Scientist: How does a small helical binder hold a surface that mixes greasy side chains with positive charges and exposed backbone? That is the problem posed by this site on the plasmid stabilization system protein ParE from Acidaminobacter.

The target sequence is MDNTFTIEYLPLAEEDIKTIFDYIRIDDPNTAVKILDQFDKKIDLLTNFPYMGAVPRDPYIAQMKYRFLVVETFLVFYVVMEELNKVEIRRVFNSKQKYDAFL

The starting minibinder, 78 residues long, is QPPESLRQIIADFLEMLKEGGSSDQAKAVLEIFADTLEEYEDEFDEEDRKLVRKIKPLFKKFSPDKIVRLIEKLLRRR

The predicted pose of the binder on its target:
């Protein structure tokens, strides 16, 4: 039997998503709405599959227990807090960003 | 913790697809699977990249159940 996990967003993660939405909607409002829906649907999978995300390529970052979920061209960085049955969404970056400095 | 191997990534996603609930959930898992393979492709050795290239086209052509069976067949051949 697997416990379900709760999903919590850090304020920075919410801000990241809003920034992505605002940037995209300038030129393509329909895609901006679709990406919000994709984030919502795919992040919600972590309630049942908290470890489905990939381990970061940088071994140093991987040791900090970060995982990331790949959504389109975006990486949703999160940590699993098993003792709390919680997944904490920490940051959202475009896959082309040099995110190492911001984690 | 070292990066996950391609085979472990594939096995984990296949398990999720087999356990999946609704068709919408299975579709979302498949989309994450495809995106994950794309993100990791450049980190794998040439043998693993060849496997990724065989797997990626299946996502556009087949149902989740068929994709699971086809990938399992590919893994047995290796």
């Amino acid at each position: 039997m697997d416990n379900t996990f709760t999903i919590e967003y850090l304020p920075l993660a919410e801000e990241d998503i809003k920034t992505i939405f605002d940037y995209i909607r300038i030129d393509d409002p329909n895609t901006a709405v679709k990406i919000l829906d994709q984030f919502d649907k795919k992040i919600d999978l972590l309630t049942n599959f908290p470890y489905m995300g990939a381990v970061p390529r940088d071994p140093y970052i991987a040791q900090m227990k970060y995982r990331f979920l790949v959504v389109e061209t975006f990486l949703v960085f999160y940590v699993v807090m098993e003792e709390l049955n919680k997944v904490e969404i920490r940051r959202v970056f475009n896959s082309k960003q040099k995110y190492d400095a911001f984690l | 913790q070292p990066p996950e191997s391609l085979r472990q990534i594939i096995a984990d996603f296949l398990e999720m697809l087999k356990e999946g609930g609704s068709s919408d959930q299975a579709k979302a898992v498949l989309e994450i699977f495809a995106d994950t393979l794309e993100e990791y492709e450049d980190e794998f050795d040439e043998e693993d990249r060849k496997l990724v290239r065989k797997i990626k086209p299946l996502f556009k052509k087949f149902s989740p159940d068929k994709i699971v069976r086809l990938i399992e067949k590919l893994l047995r051949r290796r």

Colleague: It has to cover the nonpolar patches while giving the polar groups partners. All structures and binding effects here come from prediction, not from laboratory measurement.

Scientist: Does p.Asp35Asn bind better or worse than the starting design?

Colleague: Worse; predicted binding drops. Asp35, in the binder's second helix, lies against target Val70 and hydrogen-bonds to the backbone of Glu72. The mutant has no reliable pose. Since asparagine is nearly the same size, the carboxylate itself may matter.

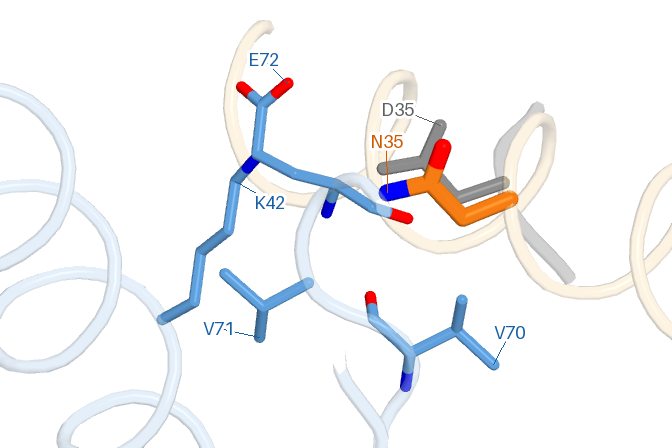
Mutation p.Asp35Asn, overlaid on the earlier pose near target Lys42, Val70, Val71 and Glu72, with the old side chain gray, the new one orange and target residues blue. Each close-up shows one of several predicted models, with close polar atoms joined by dashes; some don't hold up in repeat predictions, and the text doesn't count them.

Scientist: Would p.Glu39Asn compromise the hold?

Colleague: Yes, according to the prediction. Binder Glu39, a turn further along, forms a salt bridge with target Arg57 and rests on Phe68, Val70 and Leu75. No convincing placement emerges with asparagine, which is neutral and perhaps too short to cover that patch.

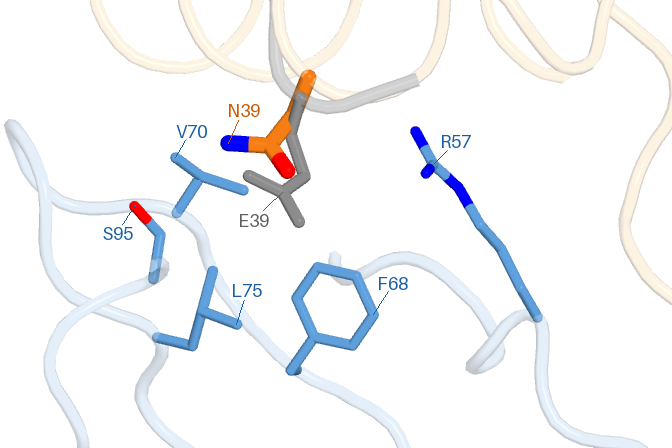
Mutation p.Glu39Asn with target Arg57, Phe68, Val70, Leu75 and Ser95.

Scientist: Would you expect p.Glu19Asp/p.Val29Thr to help engagement?

Colleague: No, it should hinder it. Binder Glu19, in the first helix, only grazes target Phe49, while Val29, in the second, sits against Leu45. The mutant's pose is uncertain. A hydroxyl beside leucine could be costly, but the two mutations cannot be separated.

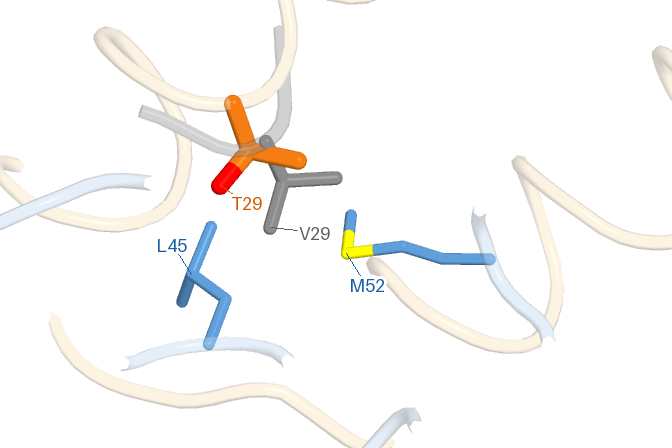
Mutation p.Val29Thr, overlaid on the earlier pose near target Leu45 and Met52.

Scientist: If built, would p.Ile32Met beat the running best?

Colleague: Probably not; it is predicted to fall short, so we keep the starting design. Binder Ile32, in the second helix, nestles among target Lys42, Met52 and Leu69. Methionine yields no dependable pose, suggesting that a longer, more flexible chain fits poorly despite being nonpolar.

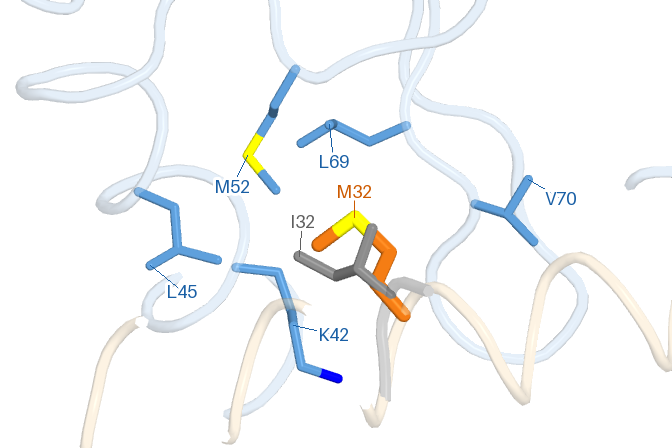
Mutation p.Ile32Met with target Lys42, Leu45, Met52, Leu69 and Val70.

Scientist: Is p.Asp12Asn better or worse?

Colleague: Better; predicted binding improves, and this becomes the running best. Neither residue at this first-helix position touches the target consistently, though neighboring Phe13 now meets target Met52. Any benefit seems indirect, and the contacts leave its cause unclear.

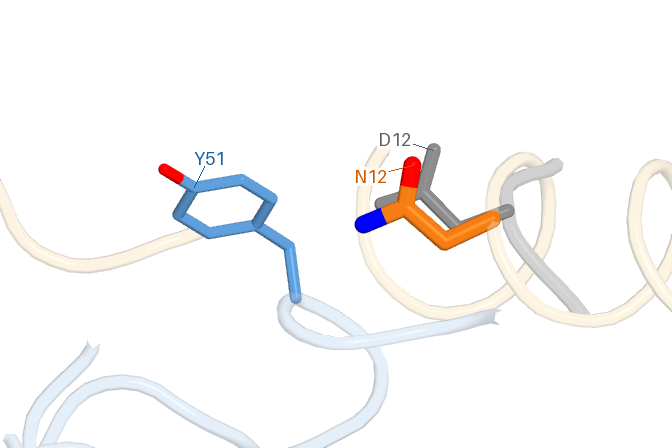
Mutation p.Asp12Asn near target Tyr51.

Scientist: Would p.Ile32Val weaken that design's hold?

Colleague: Unlikely; the modelled hold tightens, so it carries forward. Valine keeps target Lys42, Met52 and Leu69 as partners, and binder Ala28 replaces Gln25 against target Leu45. Taken with methionine, this suggests that a compact branched side chain lets the helix settle better.

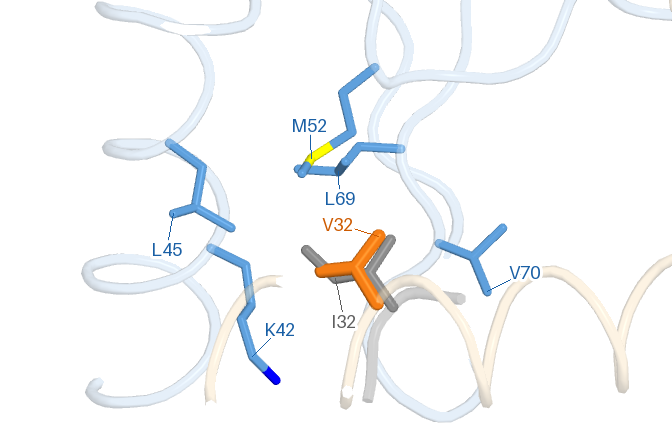
Mutation p.Ile32Val with target Lys42, Leu45, Met52, Leu69 and Val70.

Scientist: Should p.Met16Asn help the binder engage?

Colleague: No, it is expected to hinder engagement. Both residues at this first-helix position contact target Phe49 and Met52, but a small polar amide presumably covers them poorly. Binder Asn12 and Thr36 gain contacts, while Gln1 leaves target Val55 and Glu4 loses its salt bridge to Arg67.

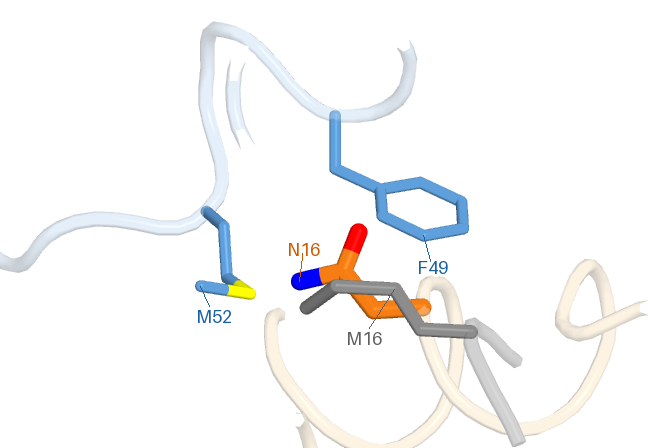
Mutation p.Met16Asn with target Phe49 and Met52.

Scientist: Would p.Glu31Asn outdo the running best?

Colleague: Probably not; it falls far short in the prediction. Glu31, in the binder's second helix, lies along target Lys42 and pairs with its charge. Asparagine gives no trustworthy pose, plausibly because it has neither the reach nor the charge.

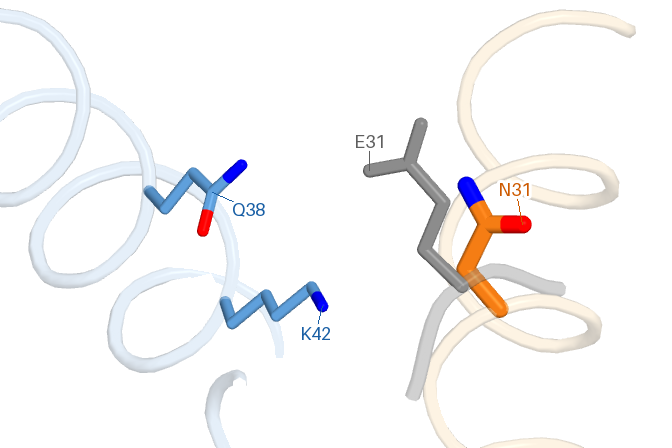
Mutation p.Glu31Asn with target Gln38 and Lys42.

Scientist: Which way does p.Gln25Leu move binding?

Colleague: Predicted binding drops. Binder Gln25, early in the second helix, now rests on target Phe49. Leucine does too, and binder Glu19 gains contact with that ring. The contacts don't explain the decline.

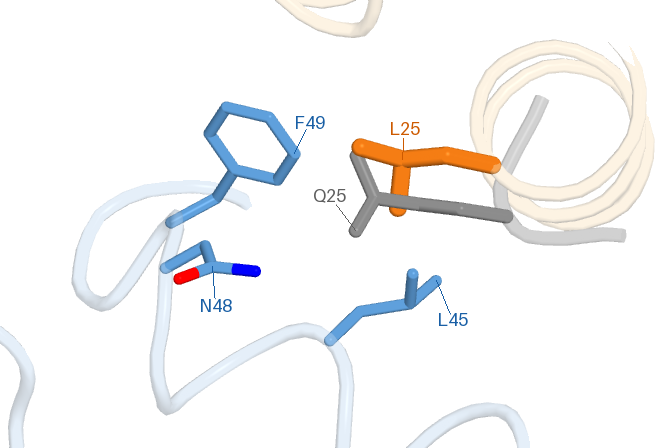
Mutation p.Gln25Leu with target Leu45, Asn48 and Phe49.

Scientist: Is p.Glu43Arg likely to compromise the hold?

Colleague: Yes, and severely in the model. Binder Glu43, late in the second helix, forms a salt bridge with target Arg57. Arginine still touches it, but puts like charges together, probably causing repulsion. Binder Glu4, Ala28 and Val29 also lose contacts, although Asp35 gains a salt bridge to target Lys42.

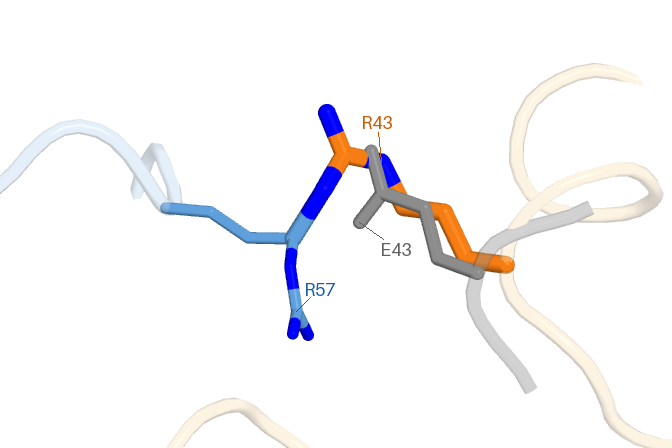
Mutation p.Glu43Arg with target Arg57.

Scientist: Would you expect p.Gln25Ile to help?

Colleague: No, it should hinder engagement greatly. Where binder Gln25 meets target Phe49, isoleucine leaves the whole pose in doubt. Both nonpolar replacements fare worse, so this position may prefer a polar tip, and isoleucine's branching near the backbone may also strain the helix.

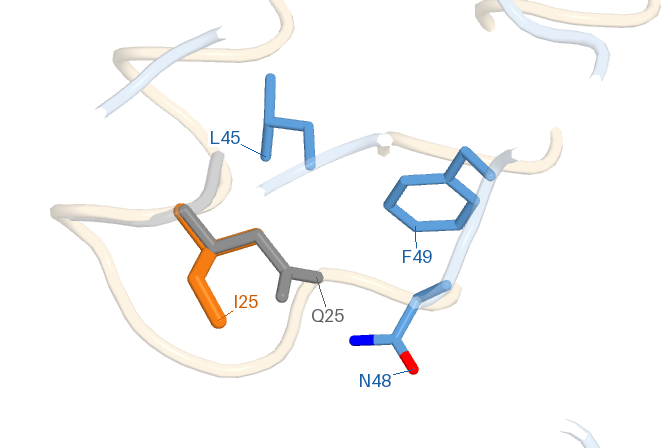
Mutation p.Gln25Ile with target Leu45, Asn48 and Phe49.

Scientist: Would p.Val29Ile/p.Glu39Tyr beat the running best?

Colleague: Most likely, yes; the prediction makes it the new running best. Binder Ile29 keeps valine's current partners, target Leu45, Phe49 and Met52. Glu39 by now contacts just Val70 and Leu75, and tyrosine adds Phe68 and Ser95. Binder Asp35 gains a salt bridge to target Lys42, while Gln1 and Glu4 lose contacts. Fuller nonpolar coverage may explain the gain, but neither mutation can be credited alone.

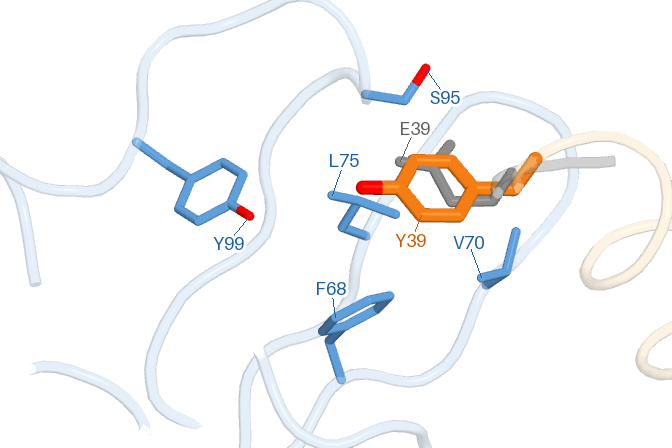
Mutation p.Glu39Tyr with target Phe68, Val70, Leu75, Ser95 and Tyr99.

Scientist: Does p.Tyr40Leu bind better or worse than that?

Colleague: Better; computed binding improves, and we keep it. Tyr40, in the binder's second helix, presses on target Ala54, whereas leucine merely brushes Ala54 and Phe68. Binder Gln1 and Glu4 now engage target Val55, although Gln25 loses a hydrogen bond to Asn48 and Asp35 its salt bridge. Removing the ring may let the binder's N-terminal loop settle closer.

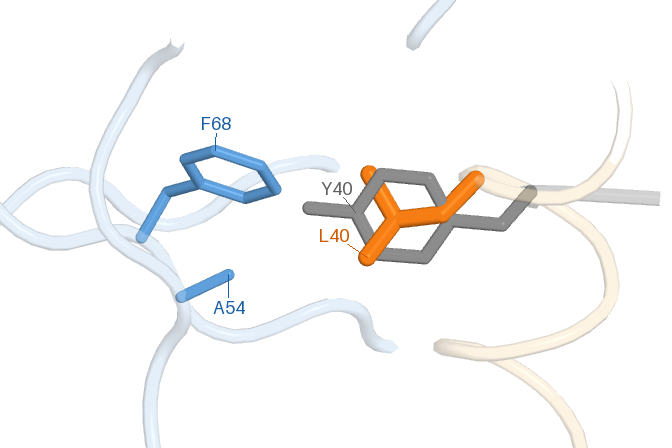
Mutation p.Tyr40Leu with target Ala54 and Phe68.

Scientist: Would p.Glu4Leu loosen the hold?

Colleague: Yes, the model suggests so. In that loop, Glu4 touches target Val55, hydrogen-bonds to its backbone and forms a salt bridge with Arg67. Leucine makes no lasting contact, and binder Phe13 and Ile29 come away from target Met52. The glutamate may act as an anchor.

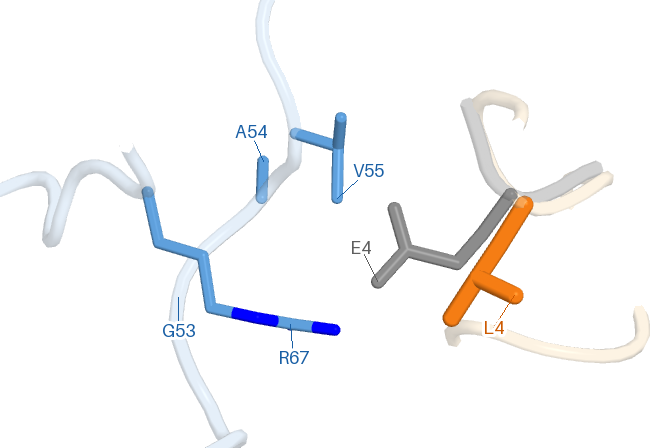
Mutation p.Glu4Leu with target Gly53, Ala54, Val55 and Arg67.

Scientist: Might p.Gln1Lys/p.Glu31Ile help engagement?

Colleague: No, a large setback is predicted. Binder Lys1 loses glutamine's contact with target Val55. Ile31 still touches target Lys42 but cannot pair with its charge. Binder Glu4 also loses its salt bridge, while Asn12 and Gln25 gain contacts. Losing the acid at 31 fits the asparagine result, though either mutation could contribute.

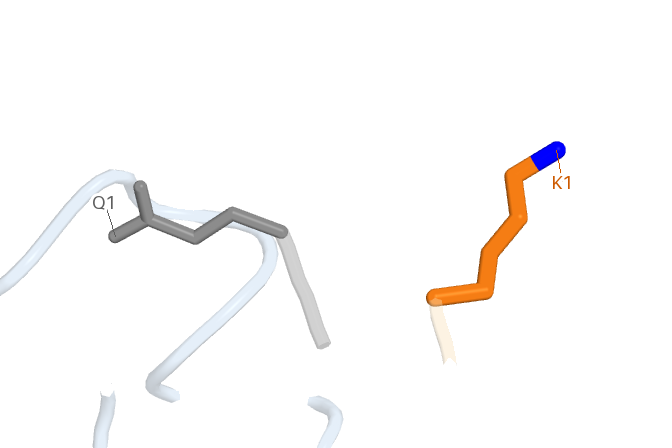
Mutation p.Gln1Lys, with the old binder overlaid on the new pose and no target residue close enough to draw.

Scientist: Would p.Asp24Glu surpass the running best?

Colleague: Probably not; they are predicted to be about even, so Asp24 stays. Neither acid at this second-helix position has a stable target partner. Binder Glu4 gains a backbone hydrogen bond with target Arg57, to no evident benefit.

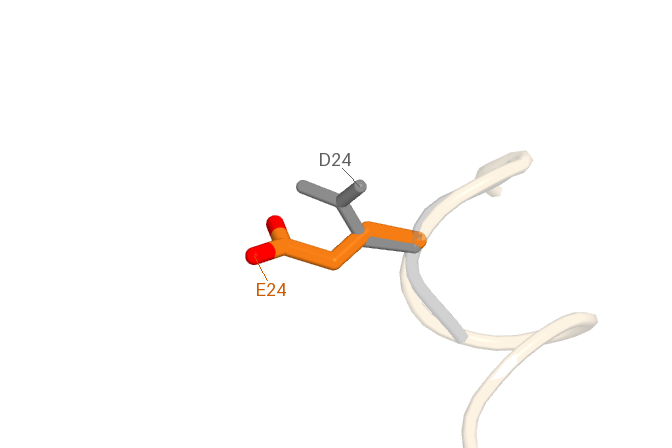
Mutation p.Asp24Glu, with no target residue close enough to draw.

Scientist: Is p.Glu4Trp better or worse?

Colleague: Worse; predicted binding drops. Tryptophan keeps the contact and backbone hydrogen bond with target Val55 and reaches Arg57, but the Arg67 salt bridge goes, and binder Gln1 leaves Val55. Like leucine, it lacks the charge, which extra bulk apparently cannot replace.

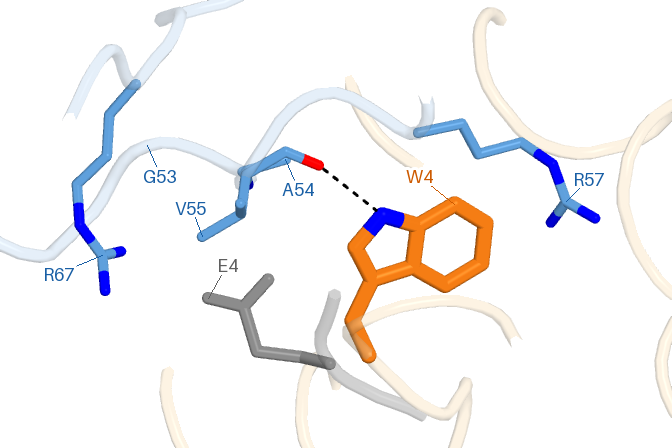
Mutation p.Glu4Trp with target Gly53, Ala54, Val55, Arg57 and Arg67.

Scientist: Which design comes out best overall?

Colleague: The one carrying p.Asp12Asn/p.Val29Ile/p.Ile32Val/p.Glu39Tyr/p.Tyr40Leu. It is predicted to bind far better than the start, with a confidently modelled interface.

Its sequence is QPPESLRQIIANFLEMLKEGGSSDQAKAILEVFADTLEYLEDEFDEEDRKLVRKIKPLFKKFSPDKIVRLIEKLLRRR

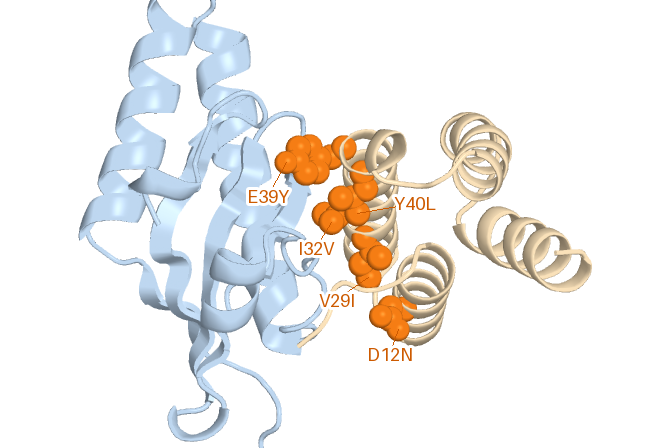
The final complex, with the target pale blue, the binder pale orange and side chains that differ from the start as orange spheres.

Scientist: So what does this target want from a binder?

Colleague: The predictions favor nonpolar coverage flanked by acids. Binder Phe13, Met16, Ala28 and Ile29 together cover target Leu45, Phe49 and Met52, and compact Val32 fits among Lys42, Met52 and Leu69. Tyr39 spreads over Phe68, Val70 and Leu75, though it is only assessed alongside Ile29. Leucine is favored over tyrosine at 40, and asparagine over aspartate at 12.

Among the acids, binder Glu4, Glu31 and Glu43 pair with target Arg67, Lys42 and Arg57 respectively, while Asp35 bonds to the Glu72 backbone. The predictions argue against neutralizing or reversing those charges, placing asparagine at 16 or 39, using methionine at 32, or replacing Gln25 with leucine or isoleucine.